The target was EEF1A lysine methyltransferase 4.

Target sequence: MDYVPDDNSRYKDVDYWDERYTTEQSYDWLGCFSKFRHILENHVKKEDSILILGCGNSSMSGDMYTAGYRSITNIDYSSVCISAMAARHSDCPDMTWRQMDVRQLCFPSMSFDVILEKATLDAISVEEKSPWDVSPQTACFFHQALSEISRCLKPGGRFVSVTFAQPHFRKRLYARTEYNWSIKQHSYGTGFLYYVYVMTKGEKLSPEDADLEKKLLEKKLLEDTKAPANRDTTTQHEDKEDFLSNIDL

Starting nanobody, numbered sequentially along the chain: QVQLVESGGGLVQAGGSLRLSCAASRYTFIGASMAWFRRAPGKEREFVAAIDGHGFYTYYADSVKGRFTISRDHAKNTVSLQMNSLRPEDTAVYYCAIDPNGNYDTRTGDADYWGQGTRVTVSA

In silico complex, binder last:
């Protein structure tokens, strides 16, 4: 059976992910742990309490456990994934596996030193035909997830996001004063770059990232007041030339 | 210091095709976002097409959708614009632009590096 879907909308579908996890044992989106381990070692300590979002059938949790990371909580929306991975790792008593929606994390505030995701947020963006034109639904999903991530981080905790999304497309989602974190970016790979974004709870946005947030808010206000029924995003002033057709951040 | 050189411009009859190419002098731009802009005589520079650093996503101005195709060759550090069904109003100097770190929306013209341009003339 070919599990690559006909279109990208299937990646949000829980039934698609349940079906895929039933027939696959492992798939490592964006490469395996060893590809970005050298970056993570600067931001994740062996003793940290770690939450992994959208664990999927990736080998990452197991590889991290073997490398000495002990306290790992794994969540995924797919109950099939969680059951399979819990069985596979039954001999790792410090790892837990829970079905959970990233937009409603069932943990107290300030529960984790590190929250880590790899390709999970990319998957919820697959219906977007263009990263320049993010839909209100996708923007809302990101905001709900990022709000819960920020809430669940301890002071000084790190949200680590491993993705193929370039800084312009991803930092405008992460660079929000309300999340109360700074953003640092790293990349890895040869010939094809992948990115690691590290948000540190309690640190302020850099002046550059704060300015990005300000420009996006100003653009949204201008769009809301000028032409709500006819959204012409091609207007060419520097503040107006940033015509991302549906930025609702 | 990056230098961008556009090529492939020239004179063509309406309905014809041209392929523009933009070569970068360095291979430090793995992951760079790239775009084409054009300036017609007496007019402001306008956006034509953009491609993301991985080559997965493209964006086109409404006036060229369905006629123009942007593509890139990572190994040669080049970007190309295939222009089909050309019209006299496509007559312009075409410029390539590169945002090497992907920090800017390349559609706005906030790019770090620009080529000198290549002229396209479409006769009626």
């Amino acid at each position: 059976m070919d599990y690559v879907p006909d279109d990208n909308s299937r990646y949000k579908d829980v039934d698609y992910w349940d079906e895929r996890y039933t027939t696959e044992q492992s798939y490592d989106w964006l490469g395996c742990f060893s590809k970005f381990r050298h970056i993570l070692e600067n931001h994740v300590k062996k003793e940290d309490s770690i939450l992994i979002l959208g664990c999927g059938n990736s080998s990452m949790s197991g590889d991290m456990y073997t490398a000495g990371y002990r306290s790992i909580t794994n969540i995924d929306y797919s109950s099939v994934c969680i059951s399979a991975m819990a069985a596979r790792h039954s001999d790792c008593p410090d790892m837990t596996w829970r079905q959970m929606d990233v937009r409603q994390l069932c943990f107290p505030s300030m529960s984790f030193d590190v929250i880590l995701e790899k390709a999970t947020l990319d998957a919820i963006s697959v219906e977007e035909k263009s990263p320049w034109d993010v839909s209100p639904q996708t923007a809302c999903f990101f905001h709900q997830a990022l709000s819960e991530i920020s809430r669940c981080l301890k002071p000084g905790g790190r949200f680590v996001s491993v993705t193929f999304a370039q800084p312009h497309f991803r930092k405008r989602l992460y660079a929000r004063t309300e999340y109360n974190w700074s953003i640092k970016q790293h990349s890895y790979g040869t010939g094809f770059l992948y990115y690691v974004y590290v948000m540190t709870k309690g640190e302020k946005l850099s002046p550059e990232d704060a300015d990005l947030e300000k420009k996006l808010l100003e653009k949204k206000l201008l769009e809301d007041t000028k032409a709500p029924a006819n959204r012409d995003t091609t207007t060419q002033h520097e503040d107006k030339e940033d015509f991302l057709s549906n930025i609702d951040l | 210091q990056v230098q961008l050189v556009e090529s492939g411009g020239g004179l063509v009859q309406a309905g014809g095709s041209l392929r523009l190419s933009c070569a970068a002098s360095r291979y430090t731009f793995i992951g760079a976002s790239m775009a084409w802009f054009r300036r017609a005589p007496g007019k402001e520079r306008e956006f034509v097409a953009a491609i993301d650093g991985h080559g997965f996503y493209t964006y086109y101005a409404d006036s060229v959708k369905g006629r123009f195709t942007i593509s890139r060759d990572h190994a040669k550090n080049t970007v190309s614009l295939q222009m089909n069904s050309l019209r006299p109003e496509d007559t312009a100097v075409y410029y390539c632009a590169i945002d090497p770190n992907g920090n800017y929306d390349t559609r706005t013209g906030d790019a770090d590096y620009w080529g000198q341009g290549t002229r396209v003339t479409v006769s009626a």

All structures and binding effects described here were predicted by computation, and none was measured.

## Variant 1: Asn101 to Asp

Asn101, in the binder's CDR3, only grazed the target's Pro167. Introduced into the starting design, the swap to Asp produced a predicted loss in binding. The variant could not be placed reliably on the target, but since Asp is close to Asn in shape, the new charge or the missing amide may have been responsible.

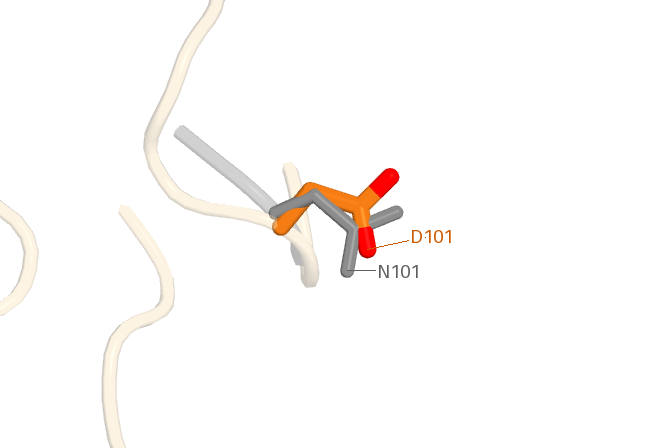
Asn101 to Asp on the earlier pose, with the old side chain gray and the new one orange; target residues, otherwise blue, are too distant to appear. The close-ups each come from a single predicted structure, whose polar contacts are dashed; only those that persist from model to model count as bonds in the text.

## Variant 2: Asn103 to Leu

Asn103 of CDR3 lay lightly against the target's Pro167, His168 and Gln185. Swapping it for Leu left the modelled hold looser than that of the running best. No dependable structure emerged, though a polar amide plausibly suits these partly polar neighbours better.

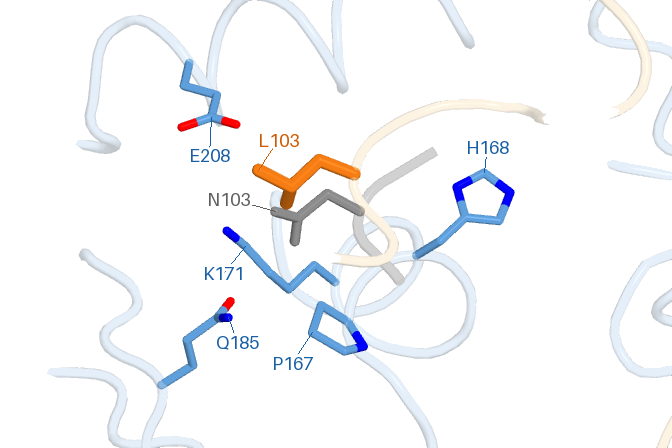
Asn103 to Leu on the earlier pose, near target residues Pro167, His168 and Gln185.

## Variant 3: Ile30 to Arg

In CDR1, Ile30 rested on the target's Gly191 and Leu193. The Arg variant was predicted to bind worse. Its placement was uncertain, but a long, charged side chain is probably a poor substitute at a small nonpolar contact.

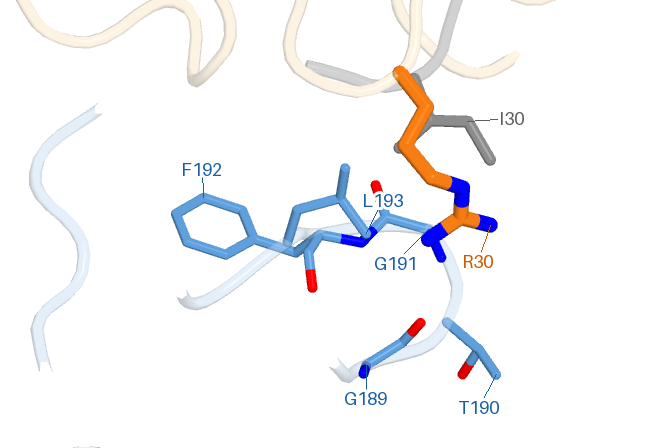
Ile30 to Arg on the earlier pose, beside the target's Gly191 and Leu193.

## Variant 4: Tyr57 to Ile

Tyr57 of CDR2 lay against the target's Pro131. Once it became Ile, the binder was expected to grip more loosely than the running best. The new contacts were unresolved. Aromatic rings stack well on proline, and Ile may have lacked the flat face needed.

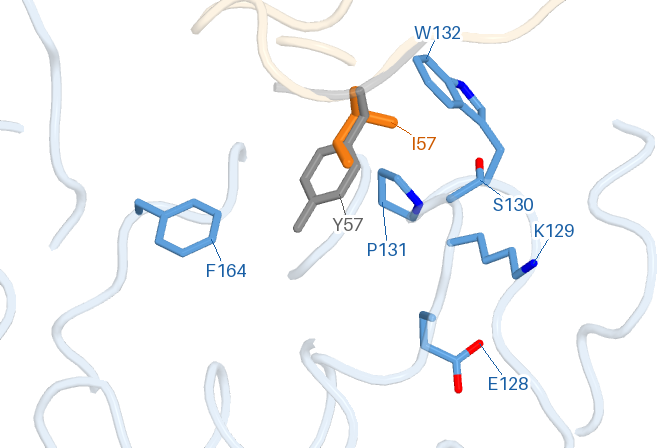
Tyr57 to Ile on the earlier pose, with the target's Pro131 and Trp132.

## Variant 5: Gly53 to Thr

Gly53 of CDR2 made a backbone hydrogen bond to the target's Gln166. The computed outcome of the swap to Thr was improved engagement, and this variant became the running best.

Thr53 kept the bond and added packing against Gln166, while the binder shifted. Its Tyr57 reached the target's Trp132, and its Gly102 backbone and Asn103 gained hydrogen bonds to the target's Gln166 and Gln185, respectively. In exchange, binder residues Gly31 and Ser33 lost their bonds to Gln166, and Phe56 left the target's Phe164. The benefit may have come from the added packing, the new seating or both.

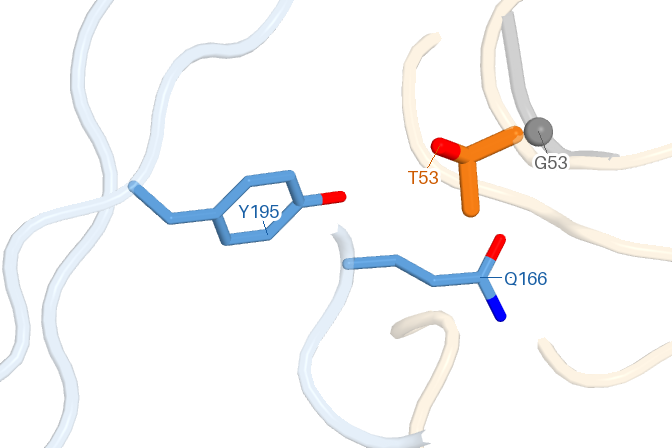
Gly53 to Thr, with target residues Gln166 and Tyr195.

## Variant 6: Phe56 to Ile

Phe56 of CDR2 now leaned on the target's Phe192. Introduced into the running best, Ile produced a predicted gain in binding and was carried forward. Ile56 met the same ring, and the binder shifted again. The contacts alone do not explain the gain, although a smaller hydrophobic side chain may have let the loop settle more comfortably.

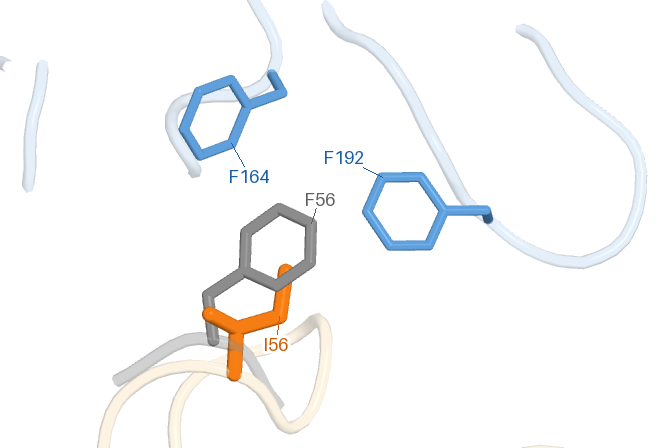
Phe56 to Ile, beside the target's Phe164 and Phe192.

## Variant 7: Tyr59 to Ile

Tyr59 of CDR2 was one of several binder residues packed around the target's Trp132. The swap to Ile left the predicted hold far looser. There was no trustworthy model of the complex, but the shorter, branched side chain probably could not cover the indole as a ring could.

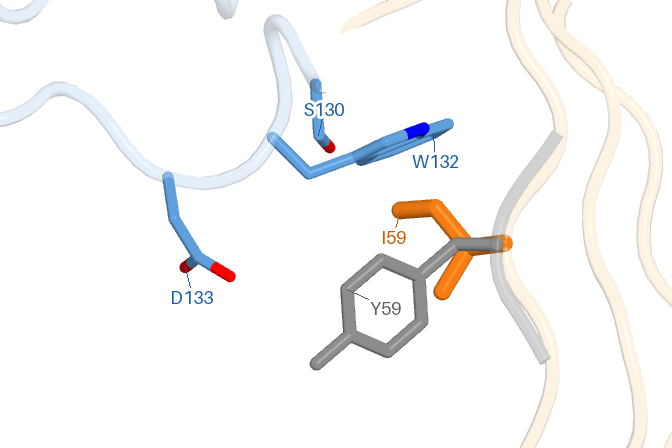
Tyr59 to Ile on the earlier pose, with the target's Ser130, Trp132 and Asp133.

## Variant 8: Gly31 to Met

Gly31 of CDR1 just brushed the target's Leu193 and Tyr195. The Met variant was computed to bind far worse, with no clear binding arrangement. Despite the hydrophobic neighbours, there may have been too little room, or the loop may have needed glycine's flexibility.

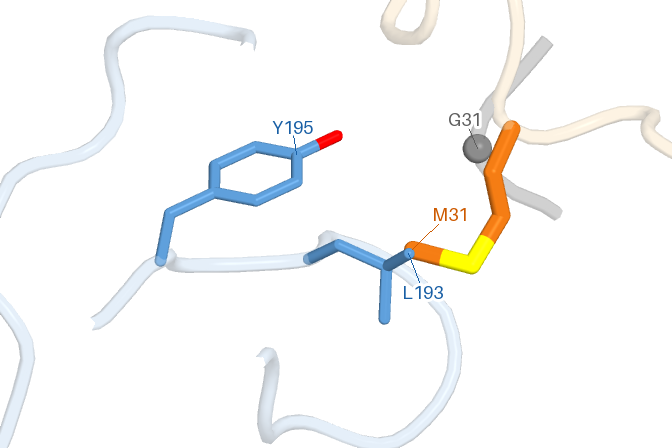
Gly31 to Met on the earlier pose, near the target's Leu193 and Tyr195.

## Variant 9: Gly102 to Leu

The backbone of Gly102, in CDR3, hydrogen bonded to the target's Gln166 and to the backbone of its His168. With Leu in place, the binder was expected to grip far more loosely than the running best. The resulting geometry was uncertain. Backbone pairing requires a close approach, which a bulky side chain would plausibly obstruct.

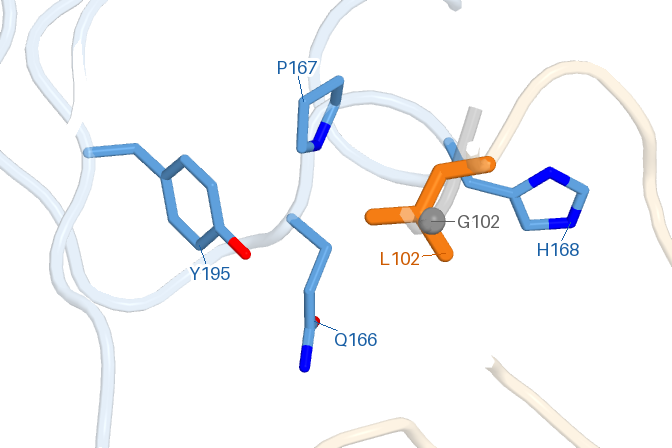
Gly102 to Leu, with target residues Gln166, Pro167, His168 and Tyr195.

## Variant 10: His54 to Val

His54 of CDR2 sat against the target's Phe192 and hydrogen bonded to the backbone of its Leu193. For predicted engagement, the outcome of the swap to Val was a large loss. No reliable pose was found, but a Val side chain cannot make that bond, which likely contributed.

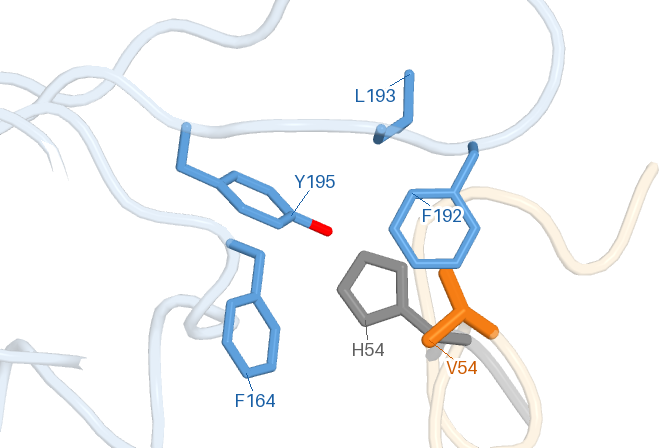
His54 to Val on the earlier pose, with the target's Phe164, Phe192 and Leu193.

## Variant 11: Asp105 to Val

Asp105 of CDR3 was in contact with the target's His168. Placed in the running best, Val produced a large loss in computed binding. Its contacts could not be established. A carboxylate may suit the neighbouring histidine better, or may help to shape CDR3.

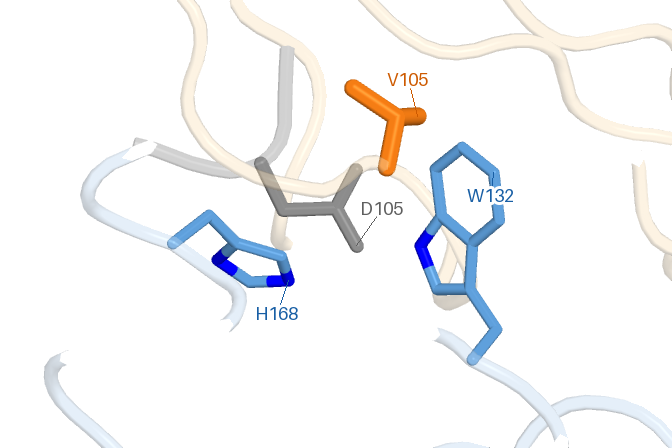
Asp105 to Val, with the target's Trp132 and His168.

## Variant 12: Gly102 to His

The binder's Gly102, with its backbone bonds to the target's Gln166 and His168, was next swapped for His. This left the modelled hold far looser and the binder's position undetermined. Since polar His fared like nonpolar Leu, the likely trouble was bulk or backbone geometry.

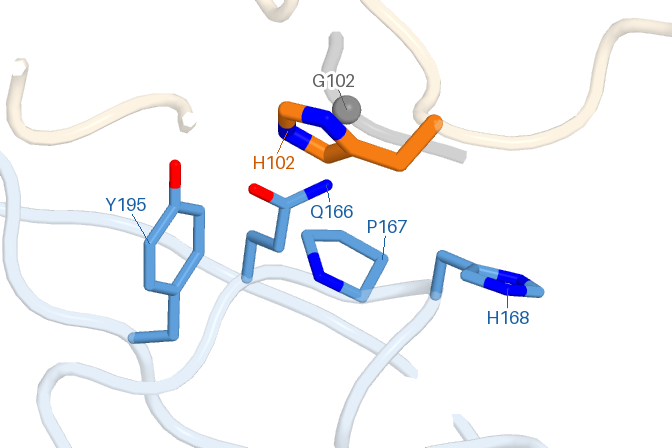
Gly102 to His on the earlier pose, near the target's Gln166, Pro167 and His168.

## Variant 13: Tyr57 to Arg

The binder's Tyr57 still rested on the target's Pro131. The Arg variant was predicted to bind far worse and gave no convincing complex. Neither Ile, in an earlier background, nor Arg had made up for Tyr, which suggests that the ring mattered.

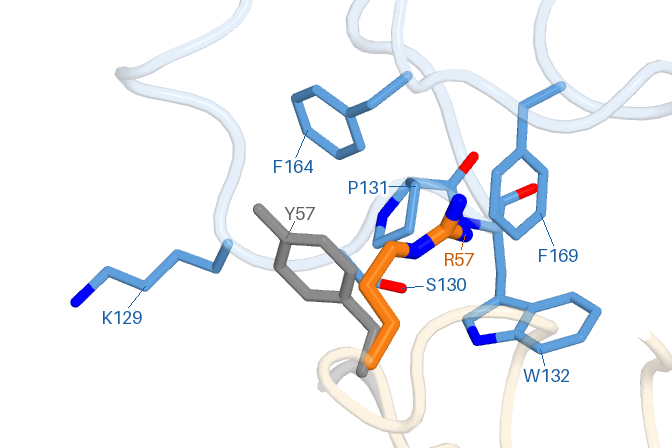
Tyr57 to Arg on the earlier pose, with the target's Lys129, Pro131 and Trp132.

## Variant 14: Asn103 to Ile

By this stage the binder's Asn103 was hydrogen bonded to the target's Gln185. Once the swap to Ile was made, the expected grip was far looser than that of the running best. The structure was uncertain, but Ile cannot supply that bond. Leu had also hurt before the bond appeared, so the preference for Asn probably extends beyond one contact.

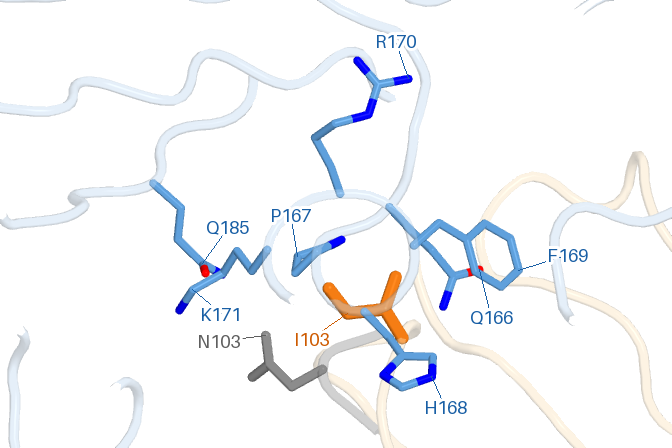
Asn103 to Ile on the earlier pose, with the target's Pro167, His168 and Gln185.

## Variant 15: Thr106 to Val

Thr106 of CDR3 had no consistent contact with the target. The predicted outcome of the swap to Val was a large improvement in engagement, making this the running best.

Val106 packed against the target's Trp132. Two hydrogen bonds to that residue also appeared, one from the backbone of the binder's Tyr57 and one from its Arg107 to the tryptophan's backbone. Val replaces the hydroxyl of Thr with a methyl group at nearly the same size, which probably let it lie against the indole and helped its neighbours close in.

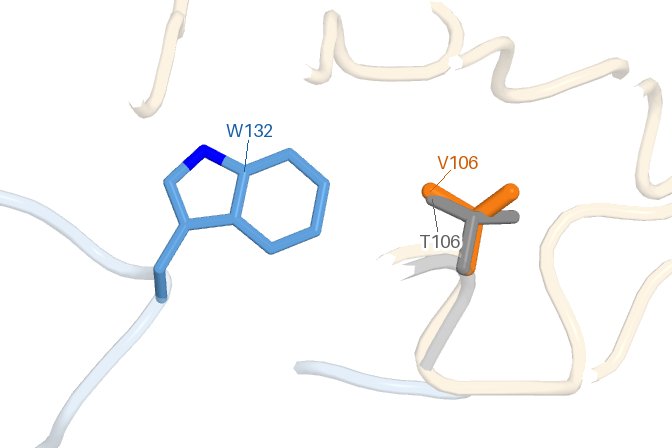
Thr106 to Val beside the target's Trp132, with the old binder laid onto the new pose.

## Variant 16: Thr108 to Ile

Thr108 of CDR3 had no regular partner on the target. Introduced into the running best, Ile produced a large predicted loss in binding, with no well-defined pose. The contacts offer no explanation, though an effect on loop shape is possible.

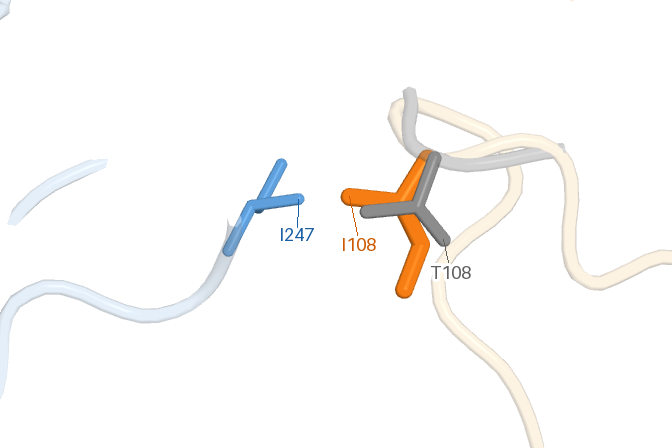
Thr108 to Ile on the earlier pose, with the target's Ile247.

## Variant 17: His54 to Asn

The binder's His54 now touched the target's Phe164 and Phe192 while bonding to the backbone of its Leu193. The swap to Asn left the computed hold looser, so His stayed.

Asn54 kept the hydrogen bond and packed against Phe192 and Leu193, but no longer against Phe164. Elsewhere, the binder's Tyr59 gained packing and a hydrogen bond with the target's Asp133, while the binder's Tyr57 lost its backbone bond to the target's Trp132. Taken with the Val variant, this suggests that His served both as a ring and as a hydrogen bonding group.

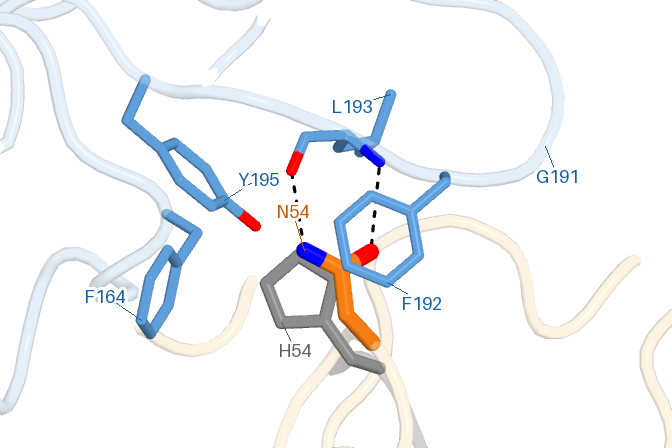
His54 to Asn, with target residues Phe164, Phe192 and Leu193.

## The best design and what the predictions favored

The best design overall was variant 15, carrying Gly53 to Thr, Phe56 to Ile and Thr106 to Val. It was predicted to bind far better than the start, with moderate confidence in the modelled interface.

Final sequence: QVQLVESGGGLVQAGGSLRLSCAASRYTFIGASMAWFRRAPGKEREFVAAIDTHGIYTYYADSVKGRFTISRDHAKNTVSLQMNSLRPEDTAVYYCAIDPNGNYDVRTGDADYWGQGTRVTVSA

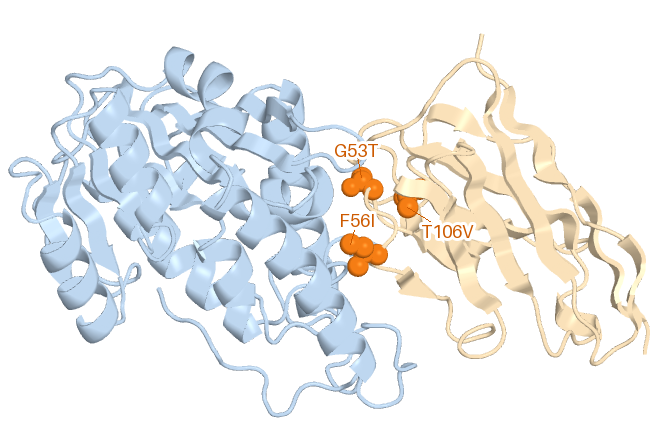
The final complex, with the target pale blue, the binder pale orange and the side chains that differ from the start as orange spheres.

The predictions favored a binder that surrounded the target's Trp132 with Ala50, aromatic Tyr59, small nonpolar Val106 and Arg107. That arginine also formed a salt bridge with the target's Asp133, although it lay near the like charge of the target's Arg172. Nearby, the binder's Tyr57 covered the target's Pro131, and the binder's Asp52 met the target's Phe169.

Against the target's Phe164 and its loop from Gly191 to Leu193, the models preferred branched hydrophobic side chains at binder positions 30 and 56, and a ring able to hydrogen bond at 54. Around the target's Gln166, His168 and Gln185, they preferred a binder with Thr53 for packing, Gly102 for close backbone bonding, and polar Asn103 and Asp105.

The predictions argued against bulk at the binder's Gly31 or Gly102, new charges at 30, 57 or 101, and loss of the rings at 54, 57 or 59. Added hydrophobicity was favored at 106, where it met the target's tryptophan, but not at 103, 105 or 108.